The starting design is a nanobody that settles into no reliable position on its target, an ATP-binding cassette domain-containing protein from Acidianus infernus. Every structure and binding effect described here is predicted by computation, with nothing measured.

Target sequence: MLYYVPQKVSELTAYEFVLTARRPYVDFDYSKEDRKIALDALKEVGMLQFKDRLLTELSGGQLQKIYIARALASGANVLLFDEPTSNLDPKASSEVMRLLKRIGLYTNKAIIISIHGLTLAYRYSDIRTKNYGNRQD

Starting nanobody: QVQLQESGGGLVQAGGSLRLSCAASGSTFNIKVMGWYRQAPGKLRELVAAIFSSGITNYADSVKGRFTISRDNAKNTVYLQMNSLKAEDTAVYYCNAYKEYDGRGYEYWGQGTQVTVSS

Computed backbone of the complex, before any changes:
Amino acid sequence: MLYYVPQKVSELTAYEFVLTARRPYVDFDYSKEDRKIALDALKEVGMLQFKDRLLTELSGGQLQKIYIARALASGANVLLFDEPTSNLDPKASSEVMRLLKRIGLYTNKAIIISIHGLTLAYRYSDIRTKNYGNRQD
Amino acid sequence: QVQLQESGGGLVQAGGSLRLSCAASGSTFNIKVMGWYRQAPGKLRELVAAIFSSGITNYADSVKGRFTISRDNAKNTVYLQMNSLKAEDTAVYYCNAYKEYDGRGYEYWGQGTQVTVSS
């Protein structure tokens, strides 16, 4: 399943927005498991403490982390991010990129990123056949 | 830095079970992910299972429903419970830890433990 991360601002809280990634799997209301998946995704991106914050109240870097959390909660196996660090300061950009790399290396998800027209891909099998020169630093 | 000590490998009959352990020691703060990888002869090393500090787990499709990864945070130890073992599970199993510090990511590897599943 392919999944795009839209660049939308809405009237939802961070938690509500991430939880919407589970909507294709529900008949009536979100299950305890769906809610746990959403909360765990927020925790992984470091945004659990902001779960009740409106999306419009988040910084650009925080909002980008919320989009990543929603993608994690979706269950999709391929995640496409188009310029995910554009308009972020260098510190926020570095945080987002480290997060995306970690997800790509340690899940079965393929993370495909466009940055300034260059395409980066993070998958365990692709990375493990290449030199890991920075791993021991 | 981080040292990883693996145990629990060995020879087992098809349909059997093994439990691998990986104890992390040293500078274990900021470990974000611990996991198990395996490599069979003539094949690339593949992710088997991972557990994130957040509690998220991930499994290769080939082991879902048969393998369970868990963590004992008090002991900095990760376990891989392997049930319903098959001949294709035969491989060297490596523990891995991913740590983030000072804006950089670092990977640490165990020495590997052999798992052999006989028919």

Residues are numbered sequentially along each chain, without an antibody numbering scheme. Mutations are always in the nanobody. Each variant is built on and compared with the reference, the best design so far.

## Variant 1

With no known contacts to go on, what do F52W and N58R do in CDR2?

Result: The pair is predicted to impair binding. Both side chains grow, but the nanobody still has no dependable pose to explain the loss.

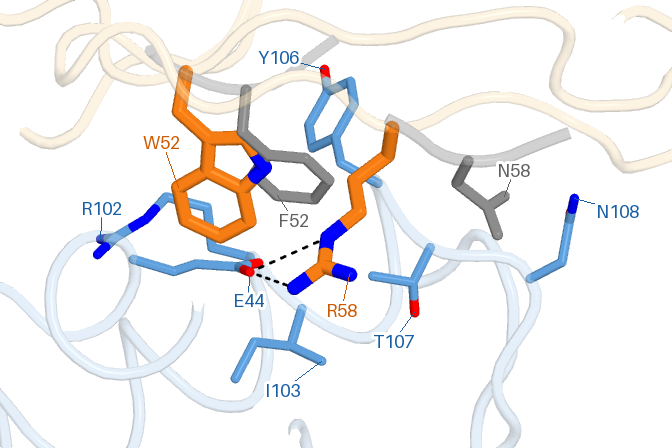
F52W and N58R with target E44, R102, Y106 and T107, showing old side chains in gray, new ones in orange and target residues in blue. Only one of the repeated predictions is pictured each time, with dashes for its possible hydrogen bonds; some don't hold up in repeat predictions, and the text doesn't count them.

## Variant 2

How do K32R in CDR1, S53D in CDR2, and R104M and Y106D in CDR3 fare, all at positions without established contacts?

Result: Predicted affinity is lower. The nanobody becomes more negative and its placement stays uncertain, so no cause can be assigned.

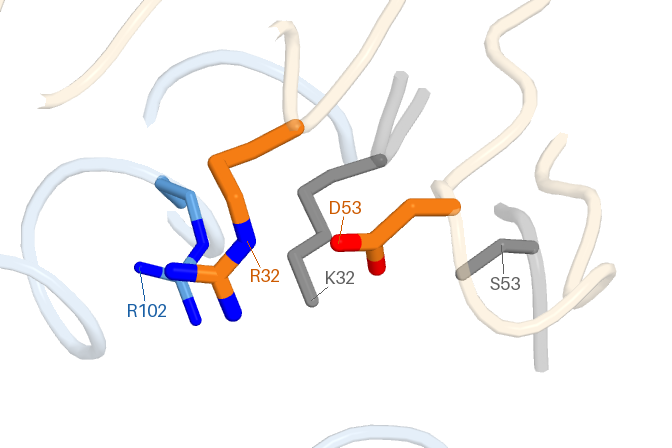
K32R and S53D with target R102.

## Variant 3

What if N58L adds a hydrophobic group to CDR2 and Y106K a positive charge to CDR3, neither replacing a known contact?

Result: This variant is predicted to bind more weakly, again without a trustworthy interface to interpret.

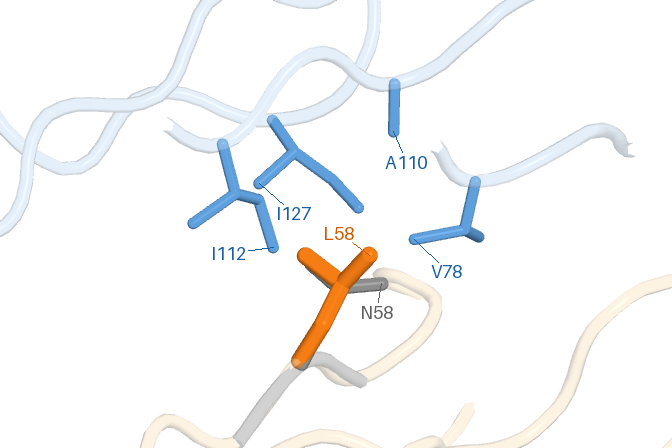
N58L with target V78, A110, I112 and I127, the old nanobody laid onto the new pose.

## Variant 4

Does Y106N, swapping that CDR3 ring for a small amide, matter alone?

Result: The mutation is predicted to be neutral. The pose remains unresolved, and the starting design stays the reference.

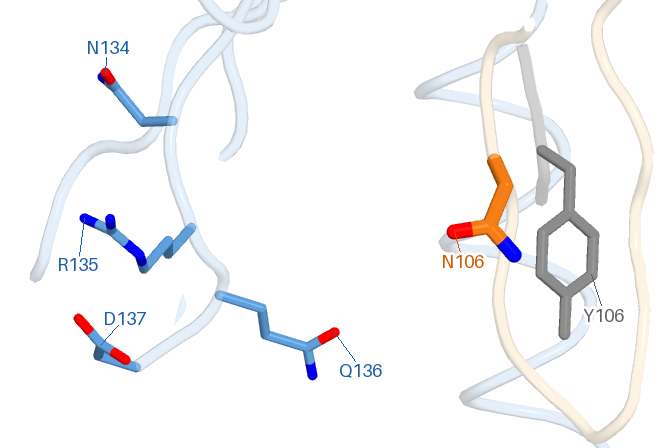
Y106N with target N134, R135, Q136 and D137.

## Variant 5

What happens when G105S gives a hydroxyl to a CDR3 glycine with no known partner?

Result: It is predicted to improve binding and becomes the reference. A credible pose appears, with S105 hydrogen-bonded to K101 on a target helix. That bond may help, as may the loop's reduced flexibility without glycine.

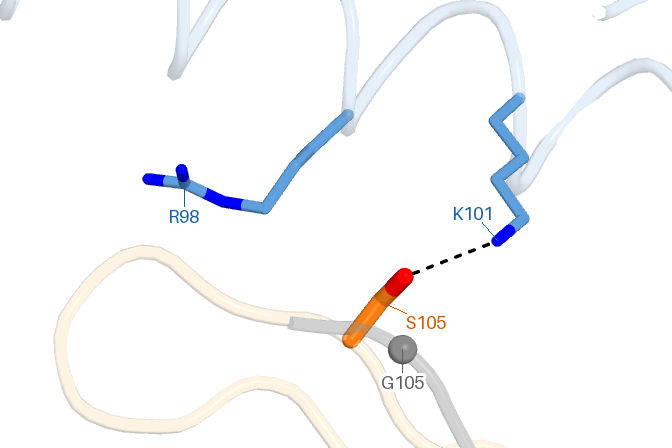
G105S with target R98 and K101.

## Variant 6

N58 in CDR2 rests against target T107, while Y108 in CDR3 has no lasting contact. What do N58S and Y108E do?

Result: Predicted affinity is higher, and both mutations are carried forward. S58 still lies against T107 and E108 finds no steady partner, so the contacts leave the gain unexplained.

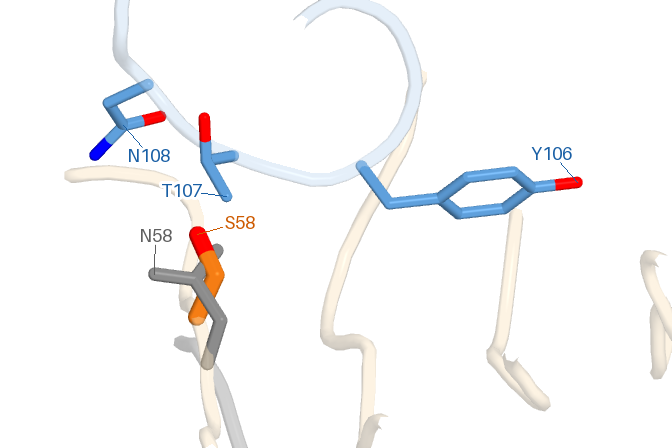
N58S with target Y106, T107 and N108.

## Variant 7

K32 in CDR1 leans on target R102, and A50 in CDR2 on target Y106. How do K32Y and A50L fare?

Result: They are predicted to be strongly deleterious, and the pose becomes unreliable. Leucine may crowd a space that suits alanine, though K32Y could equally be responsible.

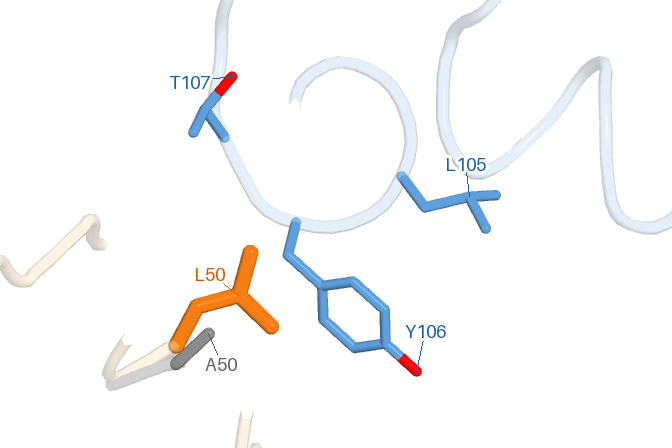
A50L with target L105, Y106 and T107, laid onto the reference pose.

## Variant 8

In CDR3, Y106 has no steady contact and E107 grazes target L105 and Y106. What follows from Y106N with E107N?

Result: Predicted affinity is much lower. N107 hydrogen-bonds to target Y106 and the nanobody's E100 gains packing against target R102, but the nanobody's N96 loses its hydrogen bond and packing with that tyrosine. The exchange may be a poor one.

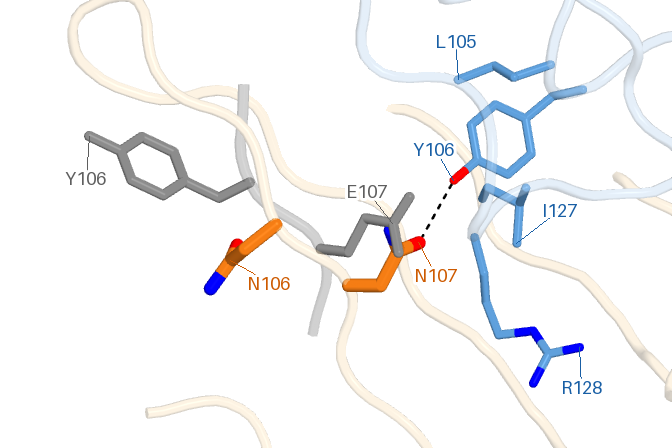
E107N and Y106N with target L105, Y106, I127 and R128.

## Variant 9

V33 in CDR1 nestles against target R102 and Y106, and S58 against target T107. What is the effect of V33D and S58L?

Result: The variant is predicted to bind far more weakly, with no clear pose. Although aspartate might pair with arginine, burying its charge beside a ring could be costly. Leucine may also be too large at 58.

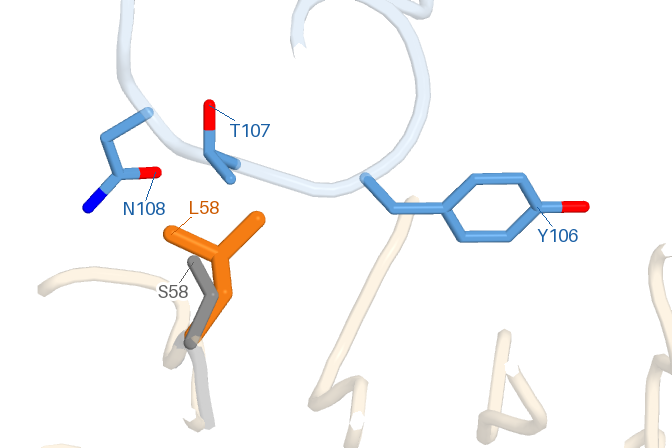
S58L with target Y106, T107 and N108, laid onto the reference pose.

## Variant 10

N96 in CDR3 packs against and hydrogen-bonds to target Y106, while S53, R104 and S105 brush target K43, R98 and K101, respectively. What do S53T, N96G, R104G and S105A do?

Result: Together they are predicted to impair binding severely, and the placement turns uncertain. Plausible causes include losing the N96 amide and S105 hydroxyl, and loosening CDR3 with added glycines.

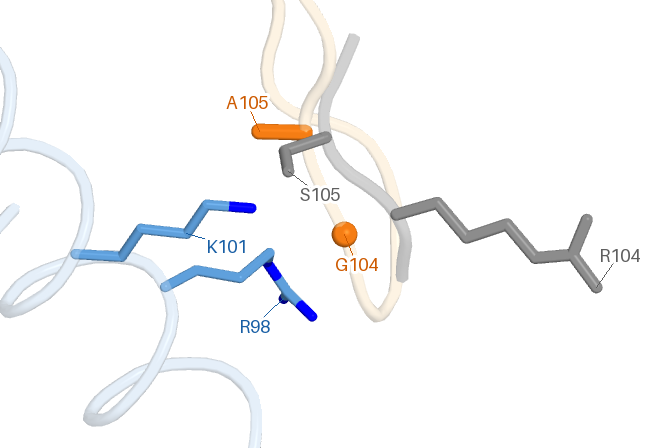
S105A and R104G with target R98 and K101, laid onto the reference pose.

## Variant 11

V33 contacts target R102 and Y106, and S53 skims target K43. In CDR3, G103 hydrogen-bonds through its backbone to target R98, which R104 lightly touches. How do V33I, S53V, G103Y and R104T fare?

Result: Predicted affinity falls sharply. I33 and V53 keep the same partners, but Y103 lies against target S94 in place of the R98 bond, and T104 has no steady contact. New contacts from nanobody E100 to target R102 and nanobody E107 to target Y106 apparently cannot offset the changes at the CDR3 tip.

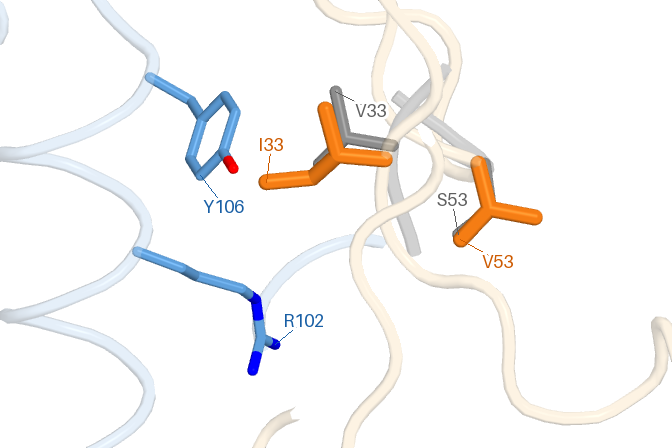
V33I and S53V with target R102 and Y106.

## Variant 12

In CDR2, F52 lies against target E44, R102, Y106 and T107, and I56 against target D40 and E44. S53 and S58 border target K43 and T107. What about F52V, S53E, I56V and S58G?

Result: The set is predicted to be highly deleterious, leaving no dependable pose. Shrinking F52, I56 and S58 together probably hollows out the interface.

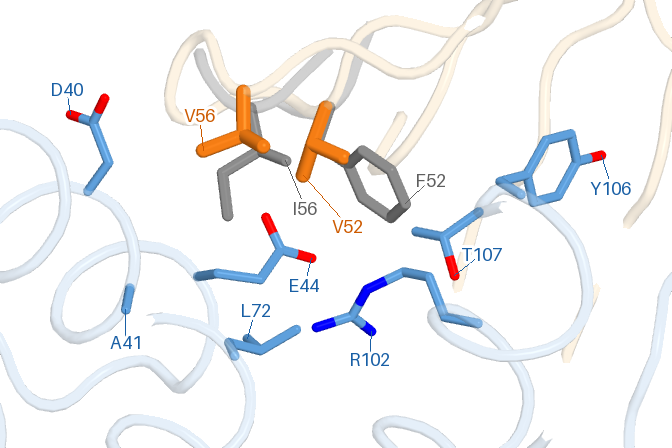
I56V and F52V with target D40, E44, R102 and Y106, laid onto the reference pose.

## Variant 13

E100 in CDR3 packs against target R98 and forms salt bridges with both R98 and R102. What does E100Y do alone?

Result: It is predicted to impair binding greatly, and the pose dissolves. Tyrosine can stack on arginine but lacks glutamate's charge, which these neighbors on a target helix seem to need.

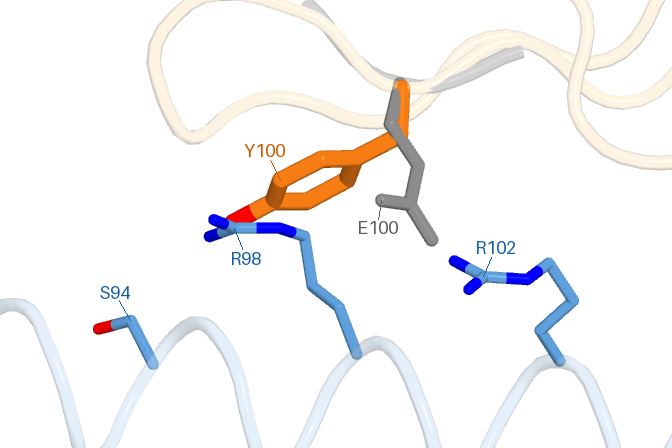
E100Y with target S94, R98 and R102, laid onto the reference pose.

## Variant 14

K32 meets target R102, I56 meets target D40 and E44, S58 meets target T107, and E100 bridges the arginines. How do K32Q, I56N, S58W and E100W fare?

Result: Predicted affinity is far lower, with no settled pose. Losing the E100 charge could suffice, as the previous variant suggests, so little is learned about the other mutations.

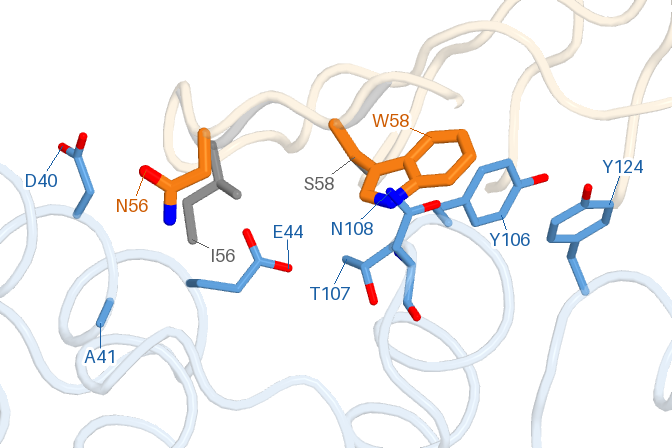
I56N and S58W with target D40, E44, Y106 and T107, laid onto the reference pose.

## Variant 15

A50 touches target Y106, while S54 in CDR2 sits against target K43 and E44 and hydrogen-bonds to E44. What comes of A50D and S54G?

Result: This pair is predicted to bind much more weakly, and its position is unclear. Burying a charge at 50 and removing the hydroxyl at 54 could each contribute.

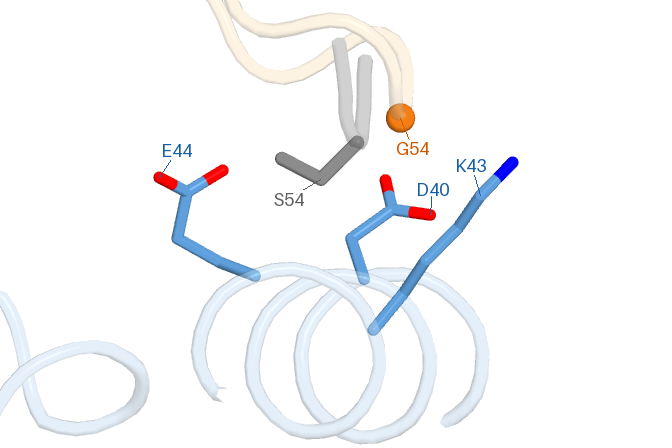
S54G with target D40, K43 and E44, laid onto the reference pose.

## Variant 16

I56 rests on target D40 and E44. What happens when I56F puts a ring there?

Result: The mutation is predicted to be deleterious. F56 keeps D40 and reaches target L72 but gives up E44. In this setting, the new hydrophobic contact apparently does not repay the altered fit.

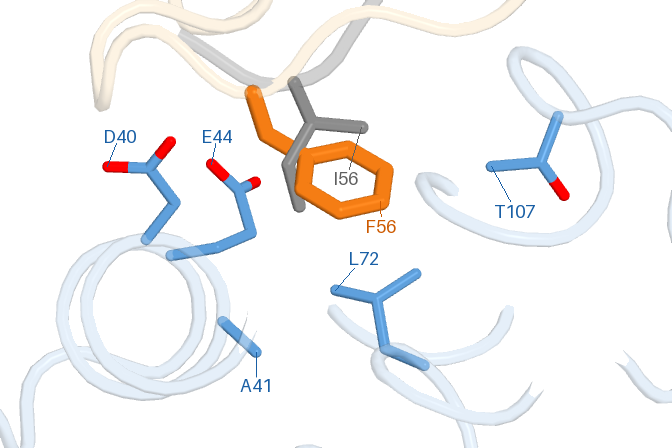
I56F with target D40, A41, E44 and L72.

## Variant 17

G55 in CDR2 and A97 in CDR3 have no lasting contacts, I56 meets target D40 and E44, and E107 grazes target L105 and Y106. What do G55D, I56F, A97V and E107N do?

Result: They are predicted to improve binding greatly, and all are kept. The pose shifts, with F56 against target D40, A41 and L72. Light contacts link D55 to target K36, D40 and K43, V97 to target Y106, and N107 to target Y106, I127, R128 and N131.

The G103 bond to target R98 is lost, but the framework gains contacts. Its Y37 hydrogen-bonds to the backbone of target Y124 and packs against target I127, while its R45 meets target T129. This broader footing may explain the gain. I56F alone and E107N with Y106N both lowered predicted affinity, so context appears to matter, and no single mutation earns the credit.

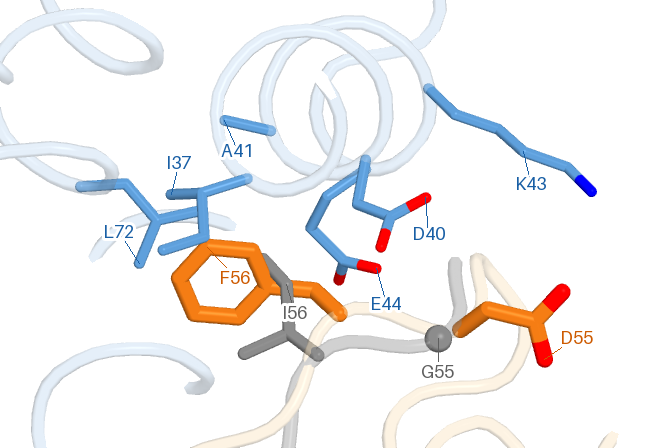
I56F and G55D with target D40, A41, K43, E44 and L72.

## What the target wants

Variant 17 is the best design overall, carrying G55D, I56F, N58S, A97V, G105S, E107N and Y108E. It has a confidently modelled interface and far higher predicted affinity than the start.

Final nanobody: QVQLQESGGGLVQAGGSLRLSCAASGSTFNIKVMGWYRQAPGKLRELVAAIFSSDFTSYADSVKGRFTISRDNAKNTVYLQMNSLKAEDTAVYYCNVYKEYDGRSYNEWGQGTQVTVSS

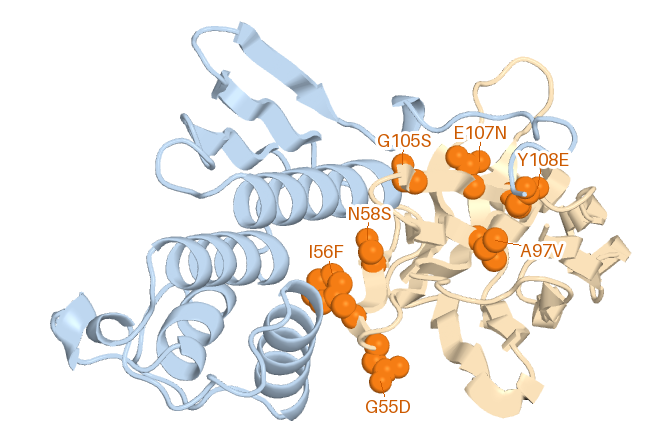
The final complex, with the target pale blue, the nanobody pale orange and side chains that differ from the start as orange spheres.

The predictions favor enclosing target Y106 and the nearby R102 with aromatic and compact hydrophobic side chains. The nanobody supplies V33, Y37, L47, A50, F52 and Y98, with N96 hydrogen-bonding to the tyrosine. On the same basic helix, they favor an acid at nanobody position 100 for target R98 and R102, and a hydroxyl at 105 for target K101. These two preferences are supported by single mutations.

In CDR2, the favored arrangement has S54 bonding to target E44, a small polar S58 beside target T107, and F56 reaching target A41 and L72, though that ring is favored only with its accompanying mutations. Framework residues Y37, R45 and W109 extend the interface through packing and hydrogen bonds to the target backbone at Y124, R128 and T129.

The predictions argue most directly against replacing E100 with an aromatic residue. On the weaker evidence of combined mutations, they also disfavor acids at nanobody positions 33 and 50, bulk at 50 and 58, and stripping away the side chains of F52, S54 or N96.